# Minibinder substitutions at the surface of a BIG2 domain-containing protein

The binder covered a patch of short strand and neighbouring loops on a BIG2 domain-containing protein from Bifidobacterium. This surface combined exposed backbone with hydrophobic, polar and charged side chains. All structures and changes in binding described here came from computation, not experiment.

Target sequence: MTPLTVTVSAREGGQTVNVSEAPASGLQRRYKITSADAKPVVESATVVDLAFGWTVFPLDGQVNGKTGQVVTVVDCMVNGSYARAKGEAVLPAPLPSKPTGIYVTPESLTLRVGETAGLDVKVLPEGADQTVTAMVADPTIASISRKGVNHG

Starting binder sequence: SQPHALFAKDRREAEEIARRFRERTGLPMRIAKAGPNSYQVSVLVSPADYAKGINPERELHEILEELNR

Backbone model:
């Protein structure tokens, strides 16, 4: 089994996987992303079939994995999918997506003097930085603070 | 649809693989340069194509055998 040199970097929404070695002519390159404890065992006779979750490695190396998952890259023969070369790497956290919107629940509240309530804030898309700031239009009437859990 | 791909050493081989594959299956393959001596030849195969009996891995294997002879 020939080793492949696999390196990874973060990108918006995922990762870029670089493999230093070009596949030998006539071979194909497939990959699979798993949790570290489910990392595939790949030996010289292993069949890396599409039916077992392997897929074509993208030319630009762009994948959509999660932090700490392992990407396994294999070069194999087209006819039997026998493994000829293998490499793996641990995926970093993706770079955050750019925010495109914000969803606040509830959108309006009616409070009595001294009463408090929580807001649930979701920044879209889900992969964007969820950090927000909040202000009130008239601070003499109400105040707002950033807390994790609703106040009773 | 499922992608299938392999690598050729130059554009001439890549084009010949694609030509033979299209002749055998009716499906066009895409050719993309991956490096100085590396060209990816790829195809997307739909569920309808599989239902017609197209076996892309078998066809590509046979083409490679023909070219190596």
């Amino acid at each position: 089994m020939t080793p492949l040199t696999v390196t990874v970097s973060a990108r918006e929404g995922g990762q870029t996987v670089n493999v230093s070695e070009a596949p030998a002519s006539g071979l194909q390159r497939r990959y699979k992303i798993t949790s570290a404890d489910a990392k595939p065992v790949v030996e010289s006779a292993t069949v890396v079939d599409l039916a077992f979750g392997w897929t074509v490695f993208p030319l630009d190396g762009q994948v959509n994995g999660k932090t700490g998952q392992v990407v396994t890259v294999v070069d194999c023969m087209v006819n039997g999918s026998y493994a000829r070369a293998k490499g793996e790497a641990v995926l970093p956290a993706p770079l955050p997506s750019k925010p495109t919107g914000i969803y606040v629940t509830p959108e309006s509240l009616t409070l009595r003097v001294g009463e408090t309530a929580g807001l649930d804030v979701k920044v879209l898309p889900e992969g964007a930085d969820q950090t927000v700031t909040a202000m009130v239009a008239d601070p003499t009437i109400a105040s707002i603070s950033r807390k994790g859990v609703n106040h009773g | 649809s499922q992608p299938h791909a392999l690598f050729a050493k130059d554009r001439r081989e890549a084009e010949e693989i694609a030509r033979r594959f299209r002749e055998r299956t009716g499906l066009p393959m895409r050719i993309a340069k991956a490096g100085p001596n590396s060209y990816q030849v790829s195809v997307l195969v739909s569920p309808a194509d599989y239902a017609k009996g197209i076996n892309p891995e078998r066809e590509l294997h046979e083409i490679l055998e023909e070219l190596n002879r």

The target strand ran from Gly26 to Arg30, and the surrounding loops supplied Pro23, Ser25, Val56, Leu59 and Val78. The 69-residue binder met this patch mainly through its first strand and third helix. Each candidate was made from the best design so far and compared with it. Below, residues belong to the binder unless assigned to the target.

## 1. H4L, S38Y, H61E

The replaced residues were peripheral: His4 grazed target Leu50, Ser38 target Ala22 and Pro23, and His61 target Val78. The candidate was predicted to bind much more weakly. No reliable bound pose emerged, and the faint original contacts did not explain the loss.

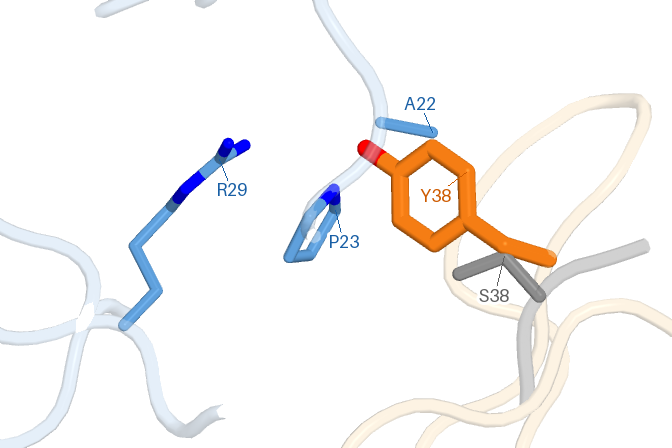
S38Y near target Ala22, Pro23 and Arg29, with the old side chain gray, the new one orange and target residues blue. Throughout, dashed lines are the polar contacts of just the one model drawn; the discussion ignores those that don't recur across predictions.

## 2. A5Y, A8L, Q40A

In the first strand, Ala5 rested against target Val56 and Ala8 brushed target Ser25, while Gln40 in the third strand lay against target Leu59. Together the substitutions were predicted to impair binding severely. The binder could not be placed with confidence, perhaps because larger side chains crowded the first strand while Ala40 fell short of target Leu59.

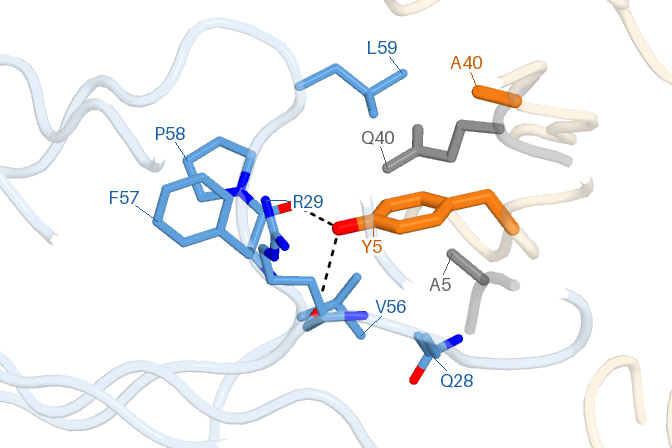
A5Y and Q40A with target Gln28, Val56, Phe57 and Leu59.

## 3. P3K, E13L, Q40I

Pro3 contacted target Val56, Glu13 in the first helix hydrogen-bonded to target Ser25, and Gln40 met target Leu59. Much weaker binding was predicted, with no dependable pose. Leucine cannot form a side-chain hydrogen bond, so losing the link to target Ser25 may have contributed.

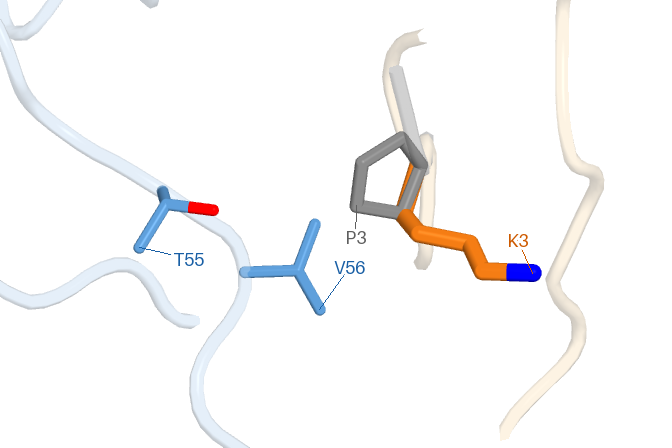
P3K overlaid on the earlier design's pose, beside target Thr55 and Val56.

## 4. F7I, A34Y, E57A

Phe7 lay against target Pro23 and Leu59, and its backbone hydrogen-bonded to that of target Gly26 and Leu27. Ala34, in the second strand, skimmed target Leu59. Glu57, in the third helix, formed a salt bridge with target Arg30 and touched target Val78. This set was predicted to impair binding greatly. No convincing complex resulted, plausibly because both a broad aromatic surface and a charge pair were removed.

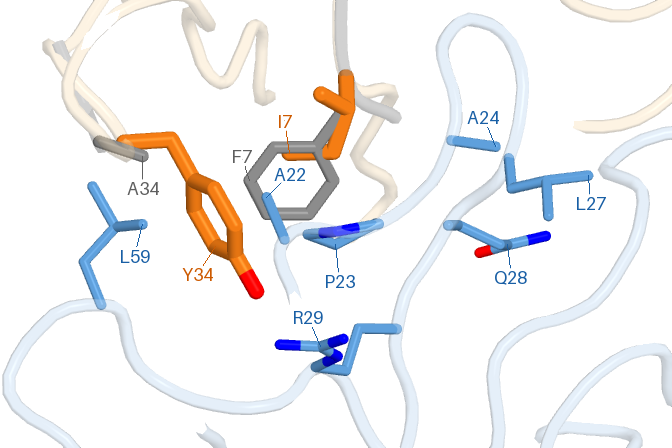
F7I and A34Y on the earlier pose, with target Pro23, Leu27 and Leu59.

## 5. P3E, F7Y, H61E

Pro3 sat against target Val56, Phe7 against target Pro23 and Leu59, and His61 only just reached target Val78. The candidate was predicted to bind much more tightly and became the best design so far, carrying all three substitutions forward.

Glu3 still met target Val56, and Glu61 made fuller contact with target Val78. Tyr7 kept the backbone hydrogen bonds and the contact with target Pro23, though not with target Leu59. An aromatic ring with a polar tip may have suited this partly polar surface, but its contribution was not isolated. H61E had also appeared in candidate 1, showing how little a combined outcome says about one substitution.

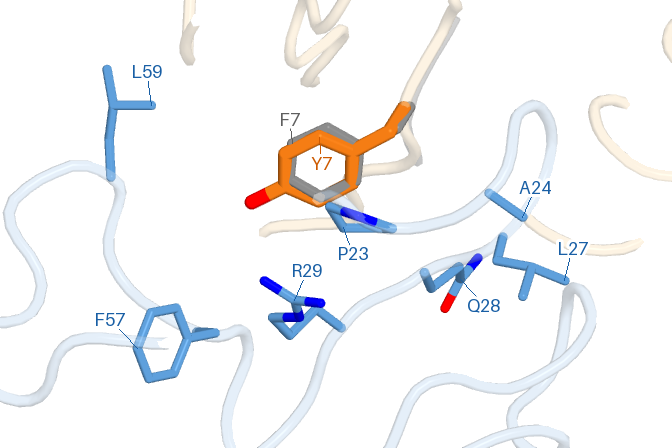
F7Y among target Pro23, Leu27, Arg29 and Leu59.

## 6. Y7E, Q40I, E61R

Tyr7, Gln40 and Glu61 rested on target Pro23, Leu59 and Val78, respectively. Replacing them was predicted to impair binding sharply, and the pose became uncertain. A charged glutamate was probably a poor substitute for an aromatic ring against the target's nonpolar proline.

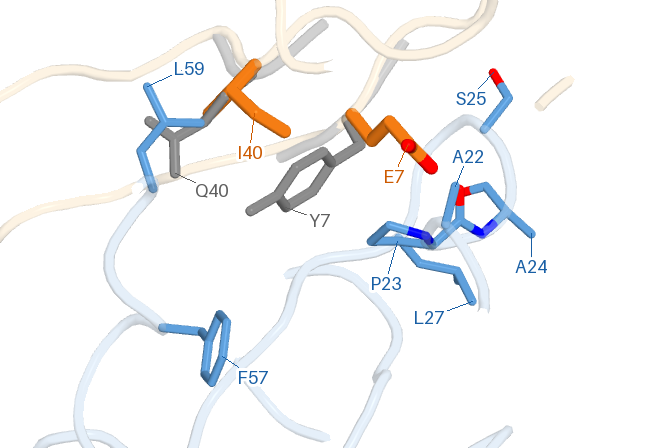
Y7E and Q40I on the earlier pose, with target Pro23, Phe57 and Leu59.

## 7. Q2L, S38E, E57F

Gln2 contacted target Leu50, and Ser38 lightly touched target Ala22 and Pro23. Glu57 paired with target Arg30, lay against target Val78 and Asn79, and hydrogen-bonded to the latter's backbone. The candidate was predicted to bind far more weakly. It had no trustworthy pose, possibly because phenylalanine could supply neither the salt bridge nor a side-chain hydrogen bond.

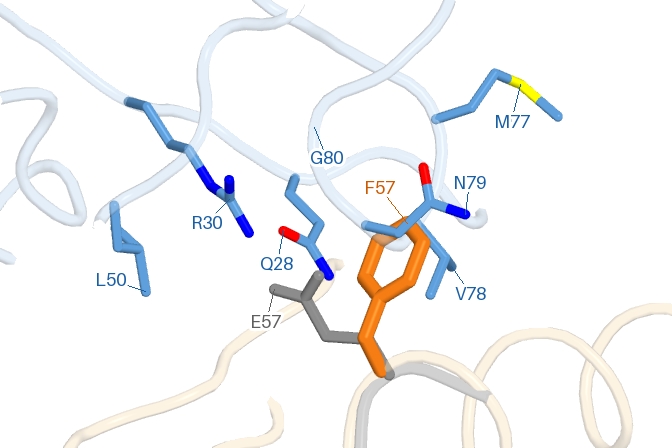
E57F on the earlier pose, near target Arg30, Val78 and Asn79.

## 8. E3P, L60M, E61H

Two substitutions restored starting residues, replacing Glu3 against target Val56 and Glu61 against target Val78. The third replaced Leu60, which scarcely reached target Val78. The combination was predicted to improve binding greatly and was carried forward as the best design so far.

Pro3 retained the contact with target Val56, Met60 settled against target Val78, and His61 met target Val78 and Asn79. Elsewhere, Leu6 gained contact with target Val78, and Tyr7 with target Arg29. The longer, flexible methionine may have helped close a hydrophobic cluster around the valine, although the reversions could also have contributed.

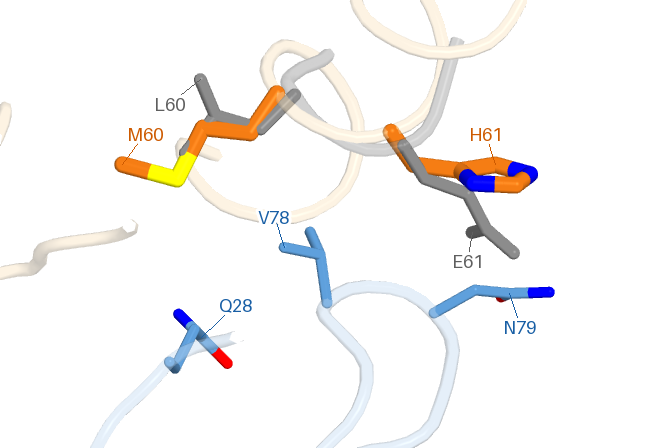
E61H and L60M with target Gln28, Val78 and Asn79.

## 9. L6K, E13H, H61F

Leu6 lay against target Gly26 and Val78, Glu13 hydrogen-bonded to target Ser25, and His61 covered target Val78 and Asn79. These changes were predicted to impair binding heavily and left the pose unresolved. One possible cost was placing a charged lysine in the hydrophobic cluster.

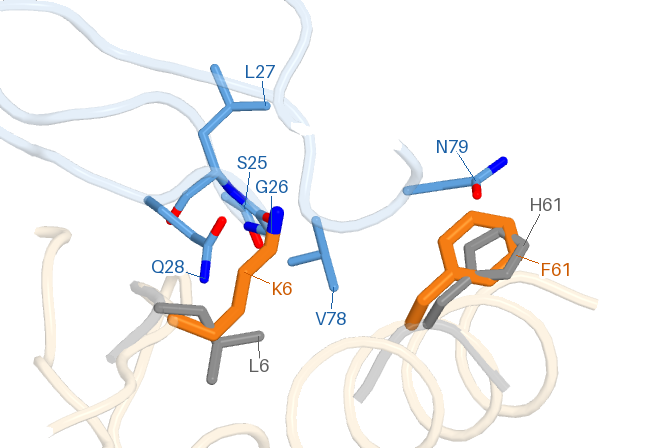
L6K and H61F on the earlier pose, with target Gly26, Val78 and Asn79.

## 10. E13R, M60L, H61R

Glu13 supplied the hydrogen bond to target Ser25, while Met60 and His61 both contacted target Val78. The resulting design was predicted to bind much more weakly. Arg13 only brushed target Ser25, and Arg61 lay against target Asn79 alone. Leu60 hardly reached target Val78, and Leu6 lost its contact there. Loosened packing around the valine and the missing hydrogen bond were both likely causes.

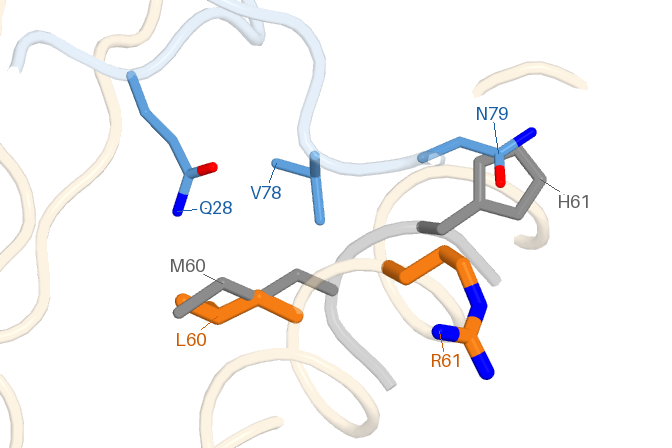
H61R and M60L beside target Gln28, Val78 and Asn79.

## 11. Y7L, A8S, E57W

Tyr7 contacted target Pro23 and Arg29, and Ala8 grazed target Ser25. Glu57 hydrogen-bonded to target Gln28 and paired with target Arg30. A large impairment of binding was predicted, without a credible pose. As in candidate 4, losing the ring at position 7 together with the carboxylate at position 57 offered a plausible explanation.

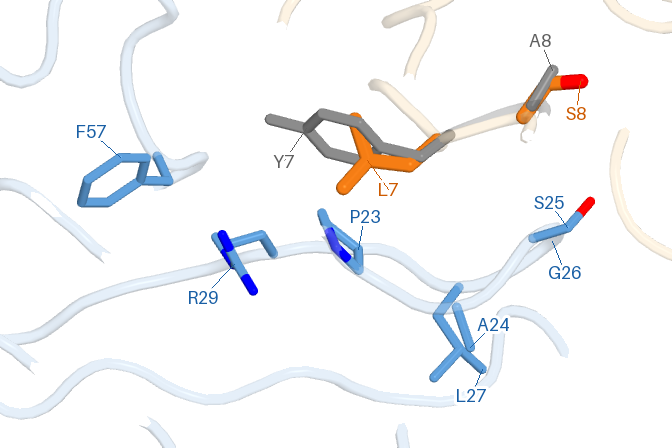
Y7L and A8S on the earlier pose, near target Pro23, Ser25 and Arg29.

## 12. A8V, K33Y, M60Q

Ala8 and Lys33 made marginal contact with target Ser25 and Leu59, respectively, whereas Met60 sat against target Val78. This candidate was predicted to bind far more weakly.

The new side chains made only glancing contacts: Val8 with target Ser25 and Gly26, Tyr33 with target Leu59, and Gln60 with target Gln28 and Val78. Lys9 gained a backbone hydrogen bond to target Ser25, but Glu13 lost its bond there. Tyr7 left target Arg29, and Glu57 approached the like-charged target Asp49. The pattern suggested a shifted interface, with polar glutamine a poor replacement for methionine against valine.

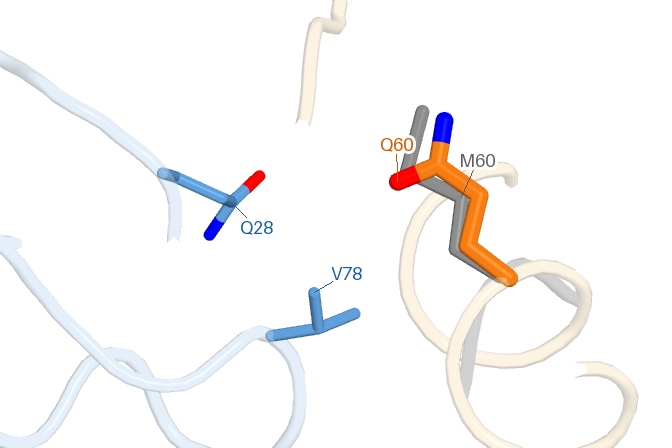
M60Q with target Gln28 and Val78.

## 13. P3V, A5T, Q40L

Pro3 rested on target Val56, and Ala5 made a backbone hydrogen bond to target Gln28. Gln40 contacted target Leu59 and hydrogen-bonded to the backbone of target Phe57. The substitutions were predicted to impair binding markedly.

Thr5 kept the backbone bond and met target Val56, which Val3 now only skimmed. Leu40 preserved the packing but not the hydrogen bond, and Leu6 lost contact with target Val78. Hydrophobic contact alone may have been insufficient at position 40, or the branched residues may have displaced the first strand.

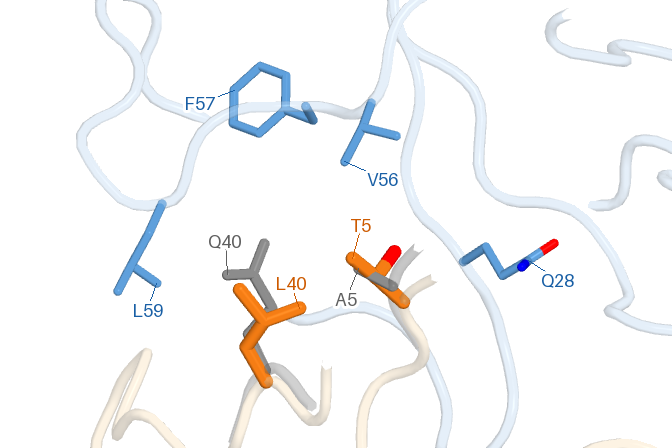
A5T and Q40L with target Gln28, Val56, Phe57 and Leu59.

## 14. L6W, Y7I, Q40W

Leu6 touched target Gly26 and Val78, Tyr7 target Pro23 and Arg29, and Gln40 target Phe57 and Leu59. Binding was predicted to be much weaker, and no pose could be assigned reliably. The tryptophans may have been too bulky, while isoleucine lacked tyrosine's flat face and reach.

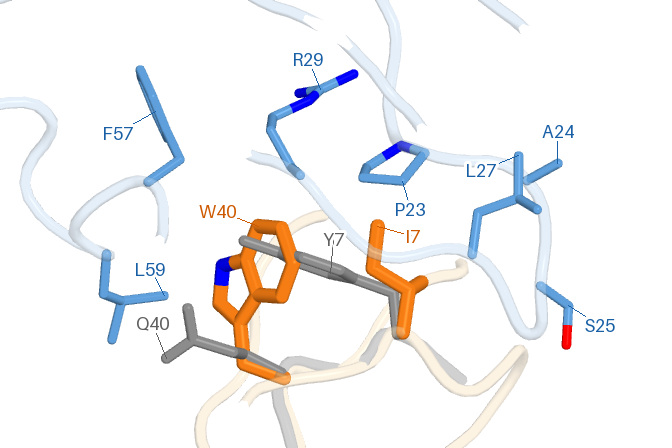
Y7I and Q40W on the earlier pose, with target Pro23, Arg29, Phe57 and Leu59.

## 15. L6Y, A8I, L64T

Leu6 and the third helix's Leu64 both lay against target Gly26, with Leu6 also meeting target Val78, and Ala8 brushed target Ser25. Changing all three was predicted to impair binding severely, leaving no well-defined complex. Added bulk at positions 6 and 8 may have hindered close approach, and threonine offered less nonpolar surface to cover the glycine.

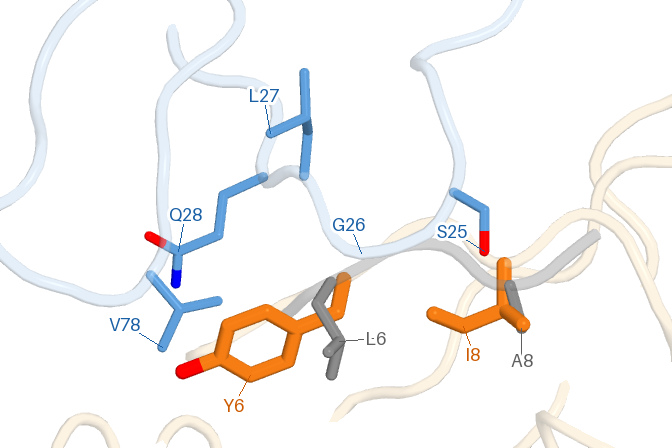
L6Y and A8I on the earlier pose, beside target Ser25, Gly26 and Val78.

## 16. L6M, Y7M, A32H

Leu6 contacted target Gly26 and Val78, Tyr7 target Pro23 and Arg29, and the second strand's Ala32 target Leu59. The candidate was predicted to bind much more weakly. Its placement was uncertain, but the methionines may have matched the surface less well than leucine and tyrosine, and histidine may have crowded target Leu59.

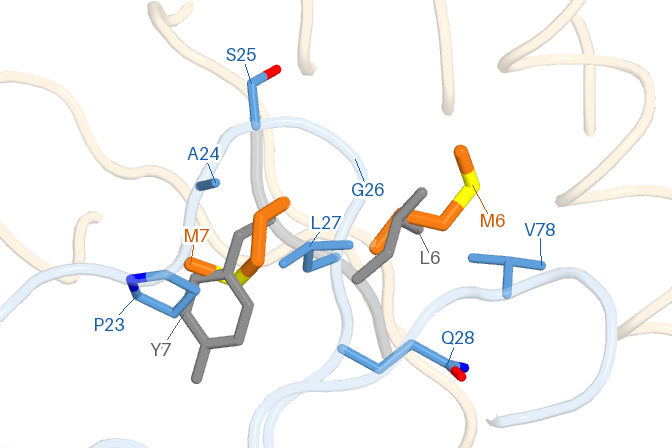
Y7M and L6M on the earlier pose, with target Pro23, Gly26 and Val78.

## The overall best design

Candidate 8 ranked highest, with this sequence: SQPHALYAKDRREAEEIARRFRERTGLPMRIAKAGPNSYQVSVLVSPADYAKGINPEREMHEILEELNR

It differed from the start only by F7Y and L60M. It was predicted to bind much more tightly than the starting design, and its interface was modelled with confidence.

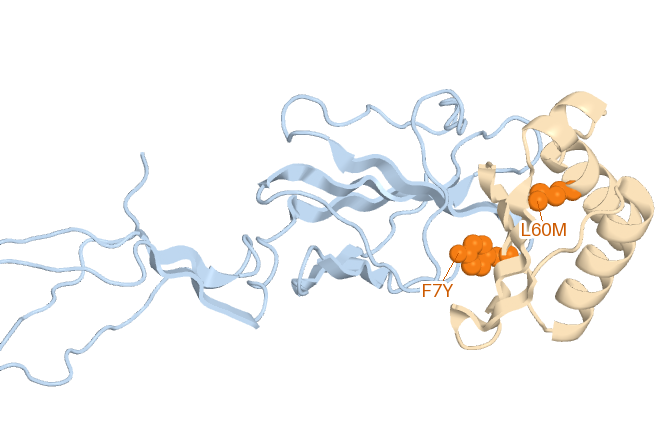
The whole final complex, with the target pale blue, the binder pale orange and the F7Y and L60M side chains as orange spheres.

## What the predictions favored

Because substitutions were always made together, preferences at single positions remain inferences. The predictions favored a first strand hydrogen-bonded through its backbone to target Gly26, Leu27 and Gln28, with an aromatic residue at position 7, preferably tyrosine, against target Pro23 and Arg29. They also favored close packing around target Val78 by Leu6, Met60 and His61, with Leu64 covering target Gly26. Gln2, Pro3 and Ala32 extended the interface to target Leu50, Val56 and Leu59, respectively.

Polar side chains were favored where they had specific partners: Glu13 for target Ser25, Gln40 for the backbone of target Phe57, and Glu57 for target Gln28 and Arg30. The changes to avoid, judging by the combinations predicted to bind more weakly, were replacing these polar residues, removing the ring at position 7, enlarging Ala5 or Ala8, and disturbing the packing around target Val78 with charge or bulk at position 6 or a polar side chain at position 60.